# Fitting a nanobody to an ACT domain protein

The starting design is a 118-residue nanobody, modelled against an ACT domain-containing protein from Anaerococcus murdochii. Its CDR3 lies along one of the target's strands and reaches over to the neighbouring helix, while framework residues meet the loop between them.

Target: MDKNPIVGMSDVGEFTSFKITEYLMNRKVGYIKNVLDIFQYMHIPVEHIPTSIDSISILVRSEYLEDSSKKSSIVNAINNSFDLDELVVRDFLKSIAIVGEGLKDQMTTALYIISDVLNQNQIKIEYIIQGASNNSLFILINKKDEKLCLKSLYKAIYEDKVLDK

Starting nanobody: QVQLQESGGGLVQPGGSLRLSCAASGSDFYIIVSGWYRQVPGKERELVATIEDDGNPYFADSARGRFTISRGNAKNTVYLQMNNLKPEDTAVYYCWSFIYTGEYRLTWGQGTQVTVSS

Folding the sequences together gives this model.
């Protein structure tokens, strides 16, 4: 019998996202560096940086923003440094890490099952990030859905064993 | 969606005064910080002043001592009082607000022209 590729699933932290949109961003040399310079000067570690053609999201652990003025300071710096079209900041993102060496070969099957479970429970995926080592998957959801998300995934994977062939 | 409506721009002589207003409208929102930028065509935008939701202001060096920033009683209107205006204050002034409605969003007005000329 094939092994379940997932070794563990857990909440790995609470995140705030800064989503910056600017027309033709992907054609501007150094844009990402200039955004990251702001977080460097604010002494805030950046954990995930999903990008698209005209936008970038900077994901940071919310614990680094507990000073009430930090969020405003970052927003001021971004607004002053770029001719941006949109800046949206979202709190209350929970990162669910799904890990296992088997994911290197079975990521597509795992994603199918995880997506099906979350869809059946009406849980919106806010970000999805395949870890650079290819043995992890990070799913960011609203904090309100965390308990249902973990419960539903544990039931499907460990109780119902839907990944065991 | 929250919308910002600017007013109060115009033509004024050197040494004169203007008061800019920025009114926010919409449902179920809270303003975290508001401010004013100005821009001369072909140049980068310049921050002028900000005001936090607790009333704490910040001013750029070019504005300090001549400008004041305040929030209206309902806290949905921001005012920029500009005194002792100089020709170098000529620009389009944009209000902006960082606003919470379930997520935080930066919103800008359409701009109002201030011209300081004899």
């Amino acid at each position: 019998m094939d092994k379940n590729p997932i070794v563990g699933m857990s909440d790995v932290g609470e995140f705030t996202s800064f989503k910056i949109t600017e027309y033709l961003m992907n054609r501007k040399v150094g844009y990402i560096k200039n955004v990251l310079d702001i977080f460097q000067y604010m002494h805030i570690p950046v954990e995930h940086i999903p990008t698209s053609i005209d936008s970038i999201s900077i994901l940071v652990r919310s614990e680094y923003l507990e000073d009430s003025s930090k969020k405003s300071s970052i927003v001021n710096a971004i607004n002053n440094s770029f001719d941006l079209d949109e800046l949206v900041v979202r709190d209350f993102l929970k990162s669910i890490a799904i890990v296992g060496e088997g994911l290197k070969d079975q990521m597509t099957t795992a994603l199918y099952i995880i997506s099906d479970v979350l869809n059946q429970n009406q849980i919106k995926i806010e970000y999805i990030i395949q870890g650079a080592s290819n043995n992890s998957l990070f799913i960011l959801i609203n904090k309100k859905d965390e308990k249902l998300c973990l419960k539903s995934l544990y039931k499907a994977i460990y109780e119902d064993k839907v990944l065991d062939k | 969606q929250v919308q910002l409506q600017e007013s109060g721009g115009g033509l004024v002589q050197p040494g004169g005064s203007l008061r800019l207003s920025c009114a926010a409208s919409g449902s179920d929102f809270y303003i975290i910080v508001s401010g004013w930028y100005r821009q001369v065509p072909g140049k980068e935008r310049e921050l002028v002043a900000t005001i936090e939701d607790d009333g704490n202001p910040y001013f750029a060096d070019s504005a300090r001592g001549r400008f004041t920033i305040s929030r209206g009683n309902a806290k949905n209107t921001v005012y920029l009082q500009m005194n002792n205006l100089k020709p170098e204050d000529t620009a389009v002034y944009y209000c902006w607000s960082f606003i919470y409605t379930g997520e935080y969003r930066l919103t800008w007005g359409q701009g109002t022209q201030v011209t300081v000329s004899s």

Numbering runs sequentially along each chain, with no antibody scheme. Every structure and binding outcome here comes from computation, and none is measured.

In CDR3, Y104 and L106 form backbone hydrogen bonds with the target's V89 and L87. On either side of Y104, E103 and R105 make salt bridges to the target's R90 and E86. The binder's F98 rests against target K71, V75 and V89, and its W96 against target N76. From the framework, R45 pairs with target D83, and W108 lies across target N79 and L84 to E86.

Each mutant is compared with the template, meaning the best design so far.

## CDR1 and the target helix

I32→V likely favors complex formation. This CDR1 position only grazes the target's S72, whether it holds isoleucine or the slightly smaller valine, so the contacts don't explain the gain. V32 joins the template.

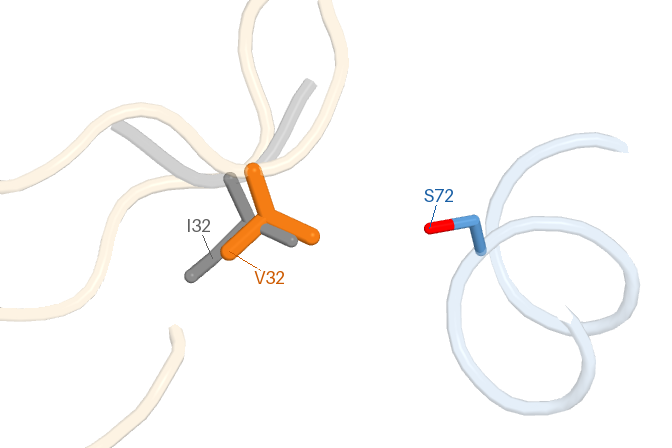
I32→V near target S72, with the old side chain gray, the new one orange and the target's residues blue. Dashes in these pictures mark polar contacts in a single prediction; the description keeps to bonds found in a majority of the models.

What V33→L does, basically, is boost predicted binding. Valine at this next CDR1 position hardly reaches the target's S72, whereas leucine settles against it. The extra carbon plausibly closes a gap to the helix, and L33 is carried forward.

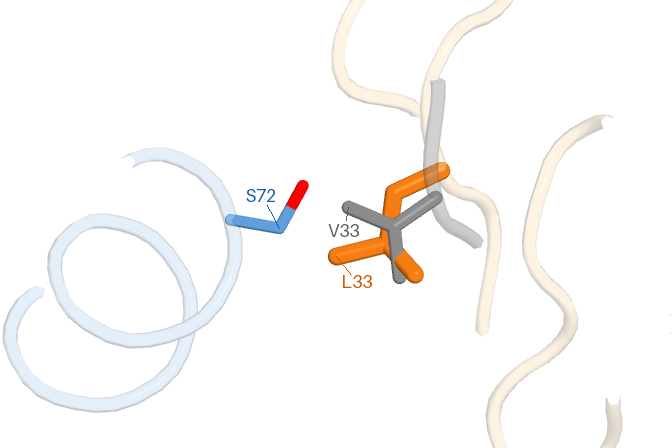
V33→L beside target S72.

## CDR2, CDR1 and the surface around S72

With E52→F + N56→R + T101→Q in place, the binder is predicted to fall far short of the template. None of the three original residues holds a steady contact, and of the replacements only F52, in CDR2, finds one, on target S72. The nanobody shifts, breaking the salt bridge from its R45 to target D83. Its F98 also leaves target K71, and its L106 leaves target V75. This mutant alone cannot say which substitution is responsible.

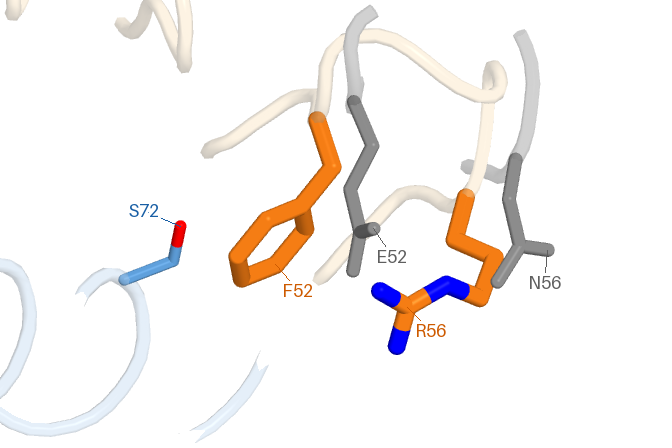
E52→F and N56→R, shown with target S72.

The L33→P variant is expected to bind much more weakly than the template. Leucine leans on target S72, but with proline no reliable bound arrangement emerges. Proline has less reach, lacks a backbone NH and restricts the chain, so it may both remove the contact and distort CDR1.

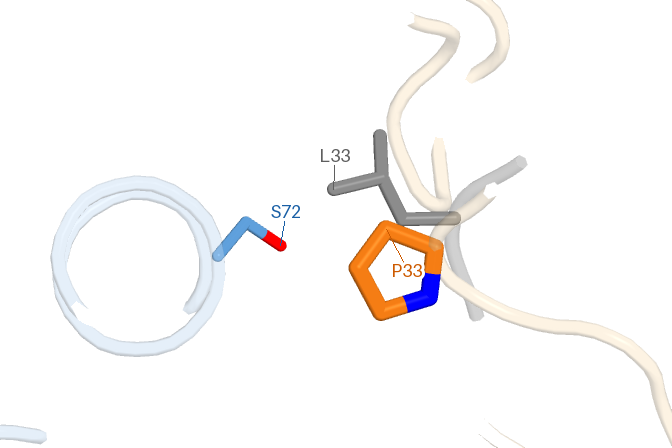
L33→P next to target S72.

Trying E52→F by itself, modelled binding drops steeply. The ring again meets target S72, the nanobody again shifts, and the same R45, F98 and L106 contacts disappear. This substitution is therefore enough to reproduce the triple mutant's setback. In this template, making room for the ring seems to pull the binder away from its other footholds.

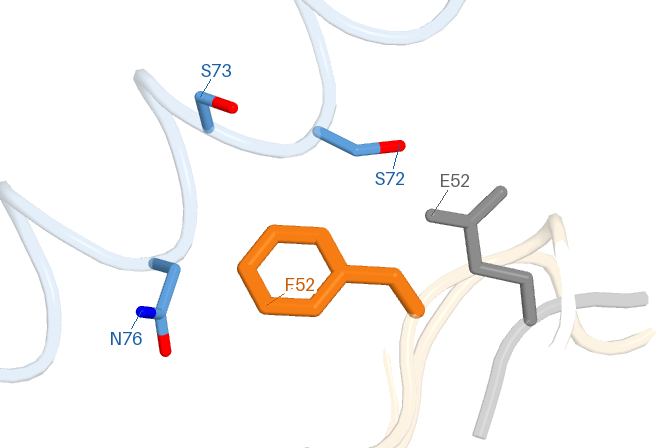
E52→F facing target S72, S73 and N76.

## Across the helix and the strand

V32→I + T50→S + Y104→W likely disfavors complex formation, and strongly. The restored I32 brushes target S68 and S72, while CDR2 position 50 stays on the fringe of target N76. Tryptophan at 104 keeps the backbone bond and packing with target V89 and adds a hydrogen bond to D91, but it gives up tyrosine's contact with K71. The binder's L106 also slips off target V75. Undoing the helpful V32 and disturbing CDR3 could both contribute, and the new hydrogen bond does not make up the loss.

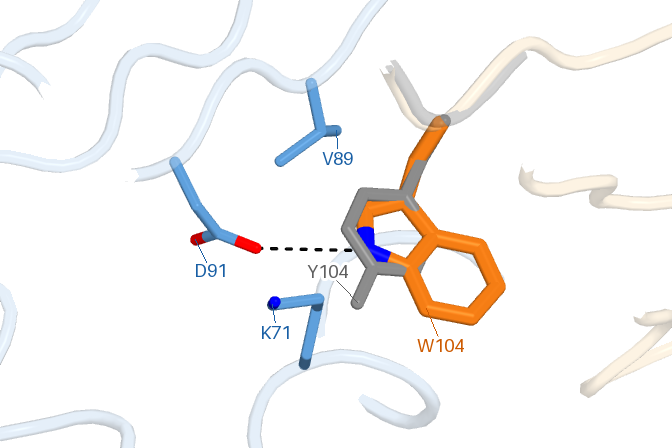
Y104→W among target K71, V89 and D91.

What Y30→R + E52→F + Y58→E does, basically, is raise predicted binding. None of these positions has a steady contact beforehand, and R30 in CDR1 still has none. In CDR2, F52 now covers both S72 and N76 of the target, and E58 hydrogen-bonds to N76, whose amide is a natural donor for a carboxylate.

The effects spread. The binder's L33, R45 and L47 gain packing against target V75, D83 and N79, respectively. In exchange, its F98 leaves target K71, its L106 leaves target V75, and its W108 loses a hydrogen bond to target N79.

Since F52 is costly on its own, its value evidently depends on its company. Replacing the bulky Y58 may let CDR2 sit differently on the helix, though neither that change nor R30 is tested separately. All three substitutions enter the template.

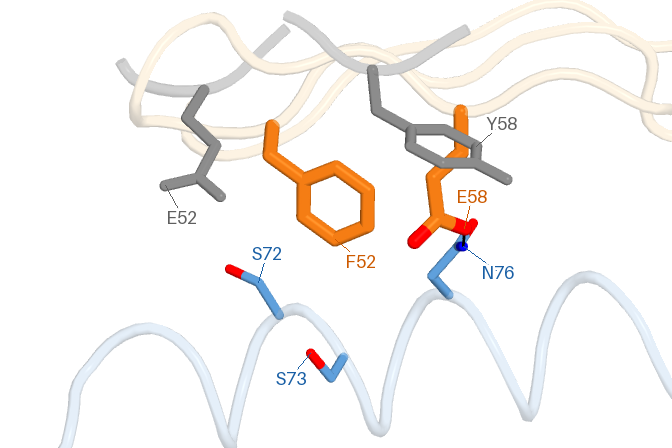
E52→F and Y58→E with target S72, S73 and N76.

## CDR3's aromatic residues

With F98→W in place, the binder is expected to underperform the template by a wide margin. Tryptophan touches the same target valines, V75 and V89, as phenylalanine. However, the binder's L33 loses target V75, and its R45 loses both packing and salt bridge with target D83. The larger ring may act as a wedge, keeping its own contacts while lifting others away.

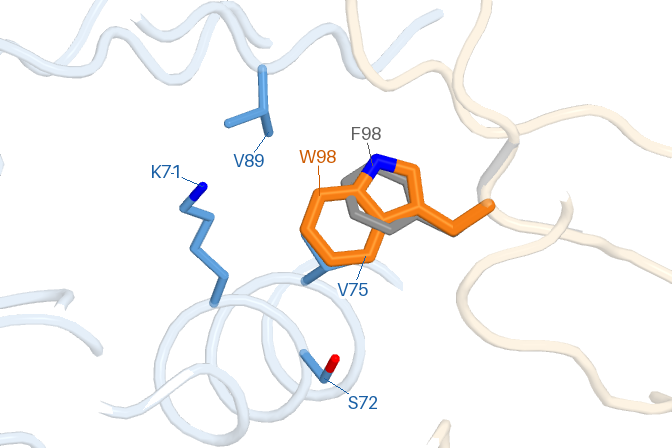
F98→W amid target K71, S72, V75 and V89.

The Y104→L variant is predicted to bind far less well than the template. Tyrosine lies against target K71 and V89 while its backbone bonds to V89, and the leucine mutant yields no trustworthy docked structure. Leucine could form the same backbone bond, which suggests that the side chain matters too, perhaps as a flat surface spanning helix and strand.

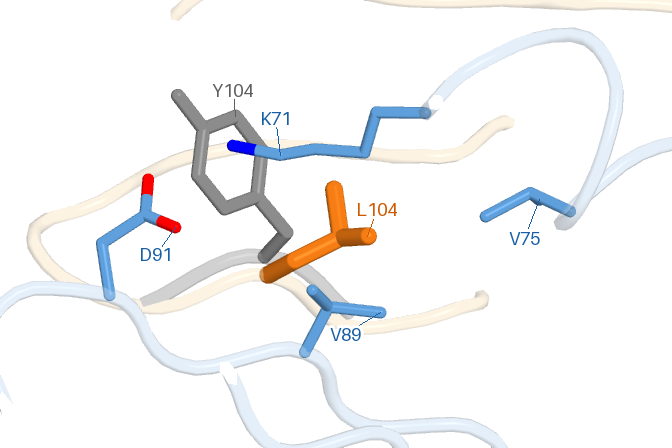
Y104→L laid onto the template's pose, with target K71, V75, V89 and D91.

## From CDR2 to the strand pairing

Trying P57→T, modelled binding holds about steady. Neither residue at this CDR2 position keeps contact with the target. The binder's R45 stops packing against target D83 but retains the salt bridge, at no apparent cost. The template keeps P57.

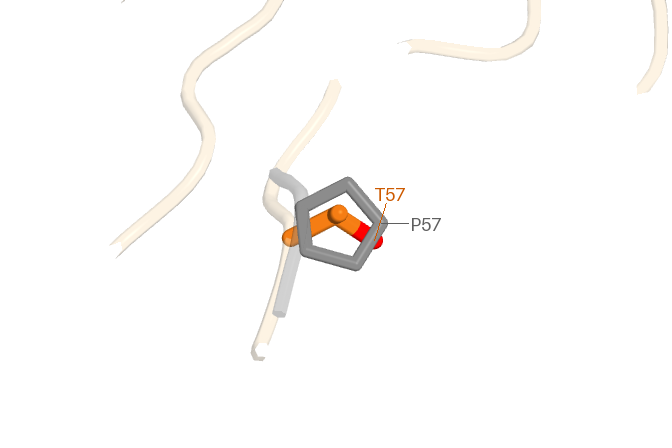
P57→T, with no target residue near enough to draw.

F52→S + E103→W + Y104→A likely works heavily against complex formation. The model cannot place this mutant with confidence. It removes the F52 ring from target S72 and N76, the E103 charge from target R90, and the Y104 ring from target K71 and V89. Any of these losses could matter, and their shares cannot be separated.

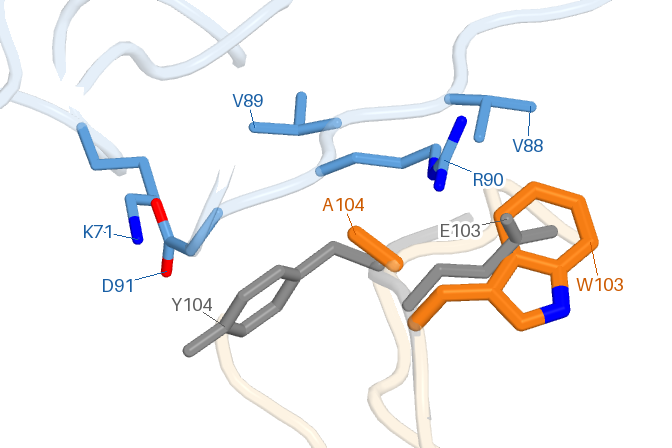
Y104→A and E103→W laid onto the template's pose, with target K71, V88, V89, R90 and D91.

What F52→Y does, basically, is leave predicted binding where it is. Tyrosine keeps the ring on target S72 and trades packing against N76 for a hydrogen bond, while the binder's R45 loses its packing on target D83. This polar stretch of helix appears to accept either ring in the current setting. F52 stays.

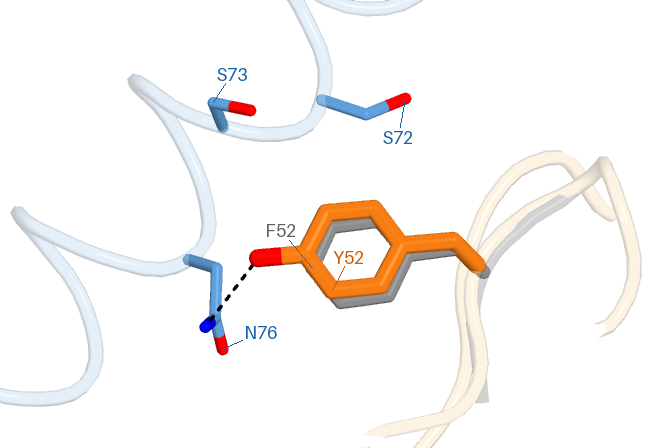
F52→Y alongside target S72, S73 and N76.

With L106→Y in place, the binder is predicted to trail the template badly. Leucine fits against N79 on the target's helix and L87 on its strand, and bonds to the L87 backbone. Tyrosine gives no convincing complex. A long, rigid ring is probably too much for this spot and may pry the paired backbones apart.

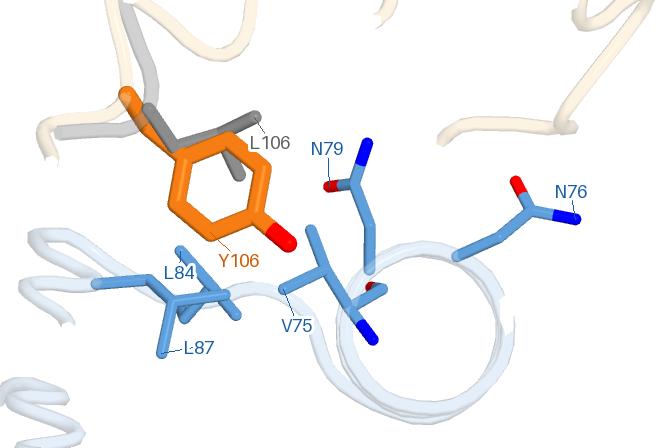
L106→Y laid onto the template's pose, with target V75, N76, N79, L84 and L87.

## Around the three CDRs

The L33→P + E58→K + Y104→V variant is predicted to show much weaker binding than the template. No dependable binding position is found. In the template, L33 touches target S72, V75 and N76, E58 accepts a hydrogen bond from target N76, and Y104 spans target K71 and V89. Proline at 33 is already damaging alone in an earlier template, and valine removes the ring at 104, so this says little about the charge reversal at 58.

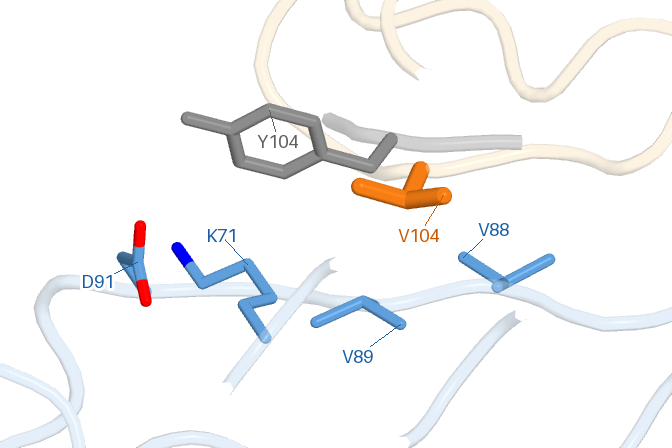
Y104→V laid onto the template's pose, with target K71, V88, V89 and D91.

Trying D53→E + P57→T + T101→Q, modelled binding stays roughly level. These CDR2 and CDR3 positions make no lasting contact before or after. The binder's E103 adds some packing against target R90 without a clear benefit, and the template is unchanged.

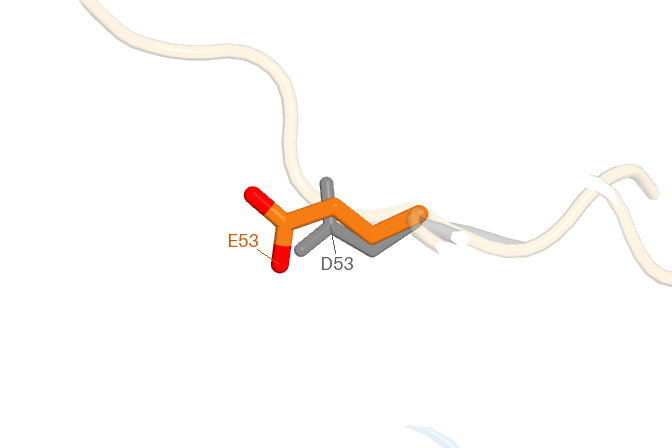
D53→E, with no target residue within drawing range.

## What this target wants

The best design carries Y30→R + I32→V + V33→L + E52→F + Y58→E. It is predicted to bind far better than the starting nanobody, with moderate confidence in the modelled interface.

Final nanobody: QVQLQESGGGLVQPGGSLRLSCAASGSDFRIVLSGWYRQVPGKERELVATIFDDGNPEFADSARGRFTISRGNAKNTVYLQMNNLKPEDTAVYYCWSFIYTGEYRLTWGQGTQVTVSS

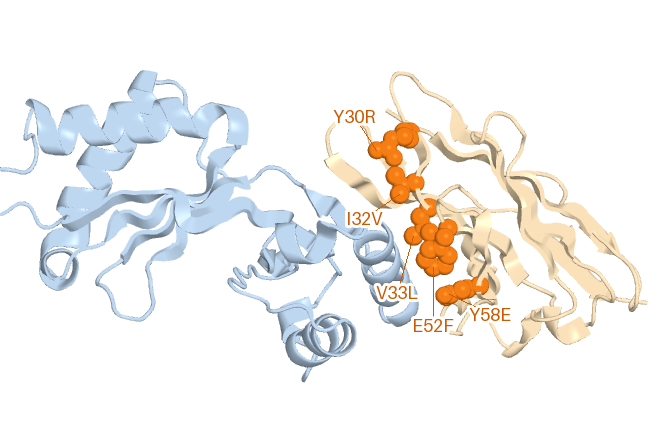
The whole final complex, with the target pale blue, the binder pale orange and side chains that differ from the start as orange spheres.

Along the target's strand, the predictions favor keeping the original CDR3. Y104 and L106 supply backbone bonds to target V89 and L87, and F98 covers target V75 and V89. Size and shape seem to matter, with phenylalanine preferred at 98, tyrosine at 104 and leucine at 106. The charged E103 and R105 complement target R90 and E86, although neither is tested alone.

On the helix, the predictions favor leucine at binder position 33, with valine beside it at 32. Phenylalanine or tyrosine at 52 suits target S72 and N76 when R30 and E58 are present, and both T50 and E58 hydrogen-bond to target N76. From the framework, L47 rests on target N79 and N80, W108 covers target L84 and D85, and R45 holds target D83 in a salt bridge that several poorly rated mutants lose.

The modelled changes to avoid are proline at 33, bulkier rings at 98 or 106, loss of the ring at 104, and F52 without its companion substitutions. The changes tried at binder positions 53, 57 and 101, which make no steady contact, offer no predicted gain.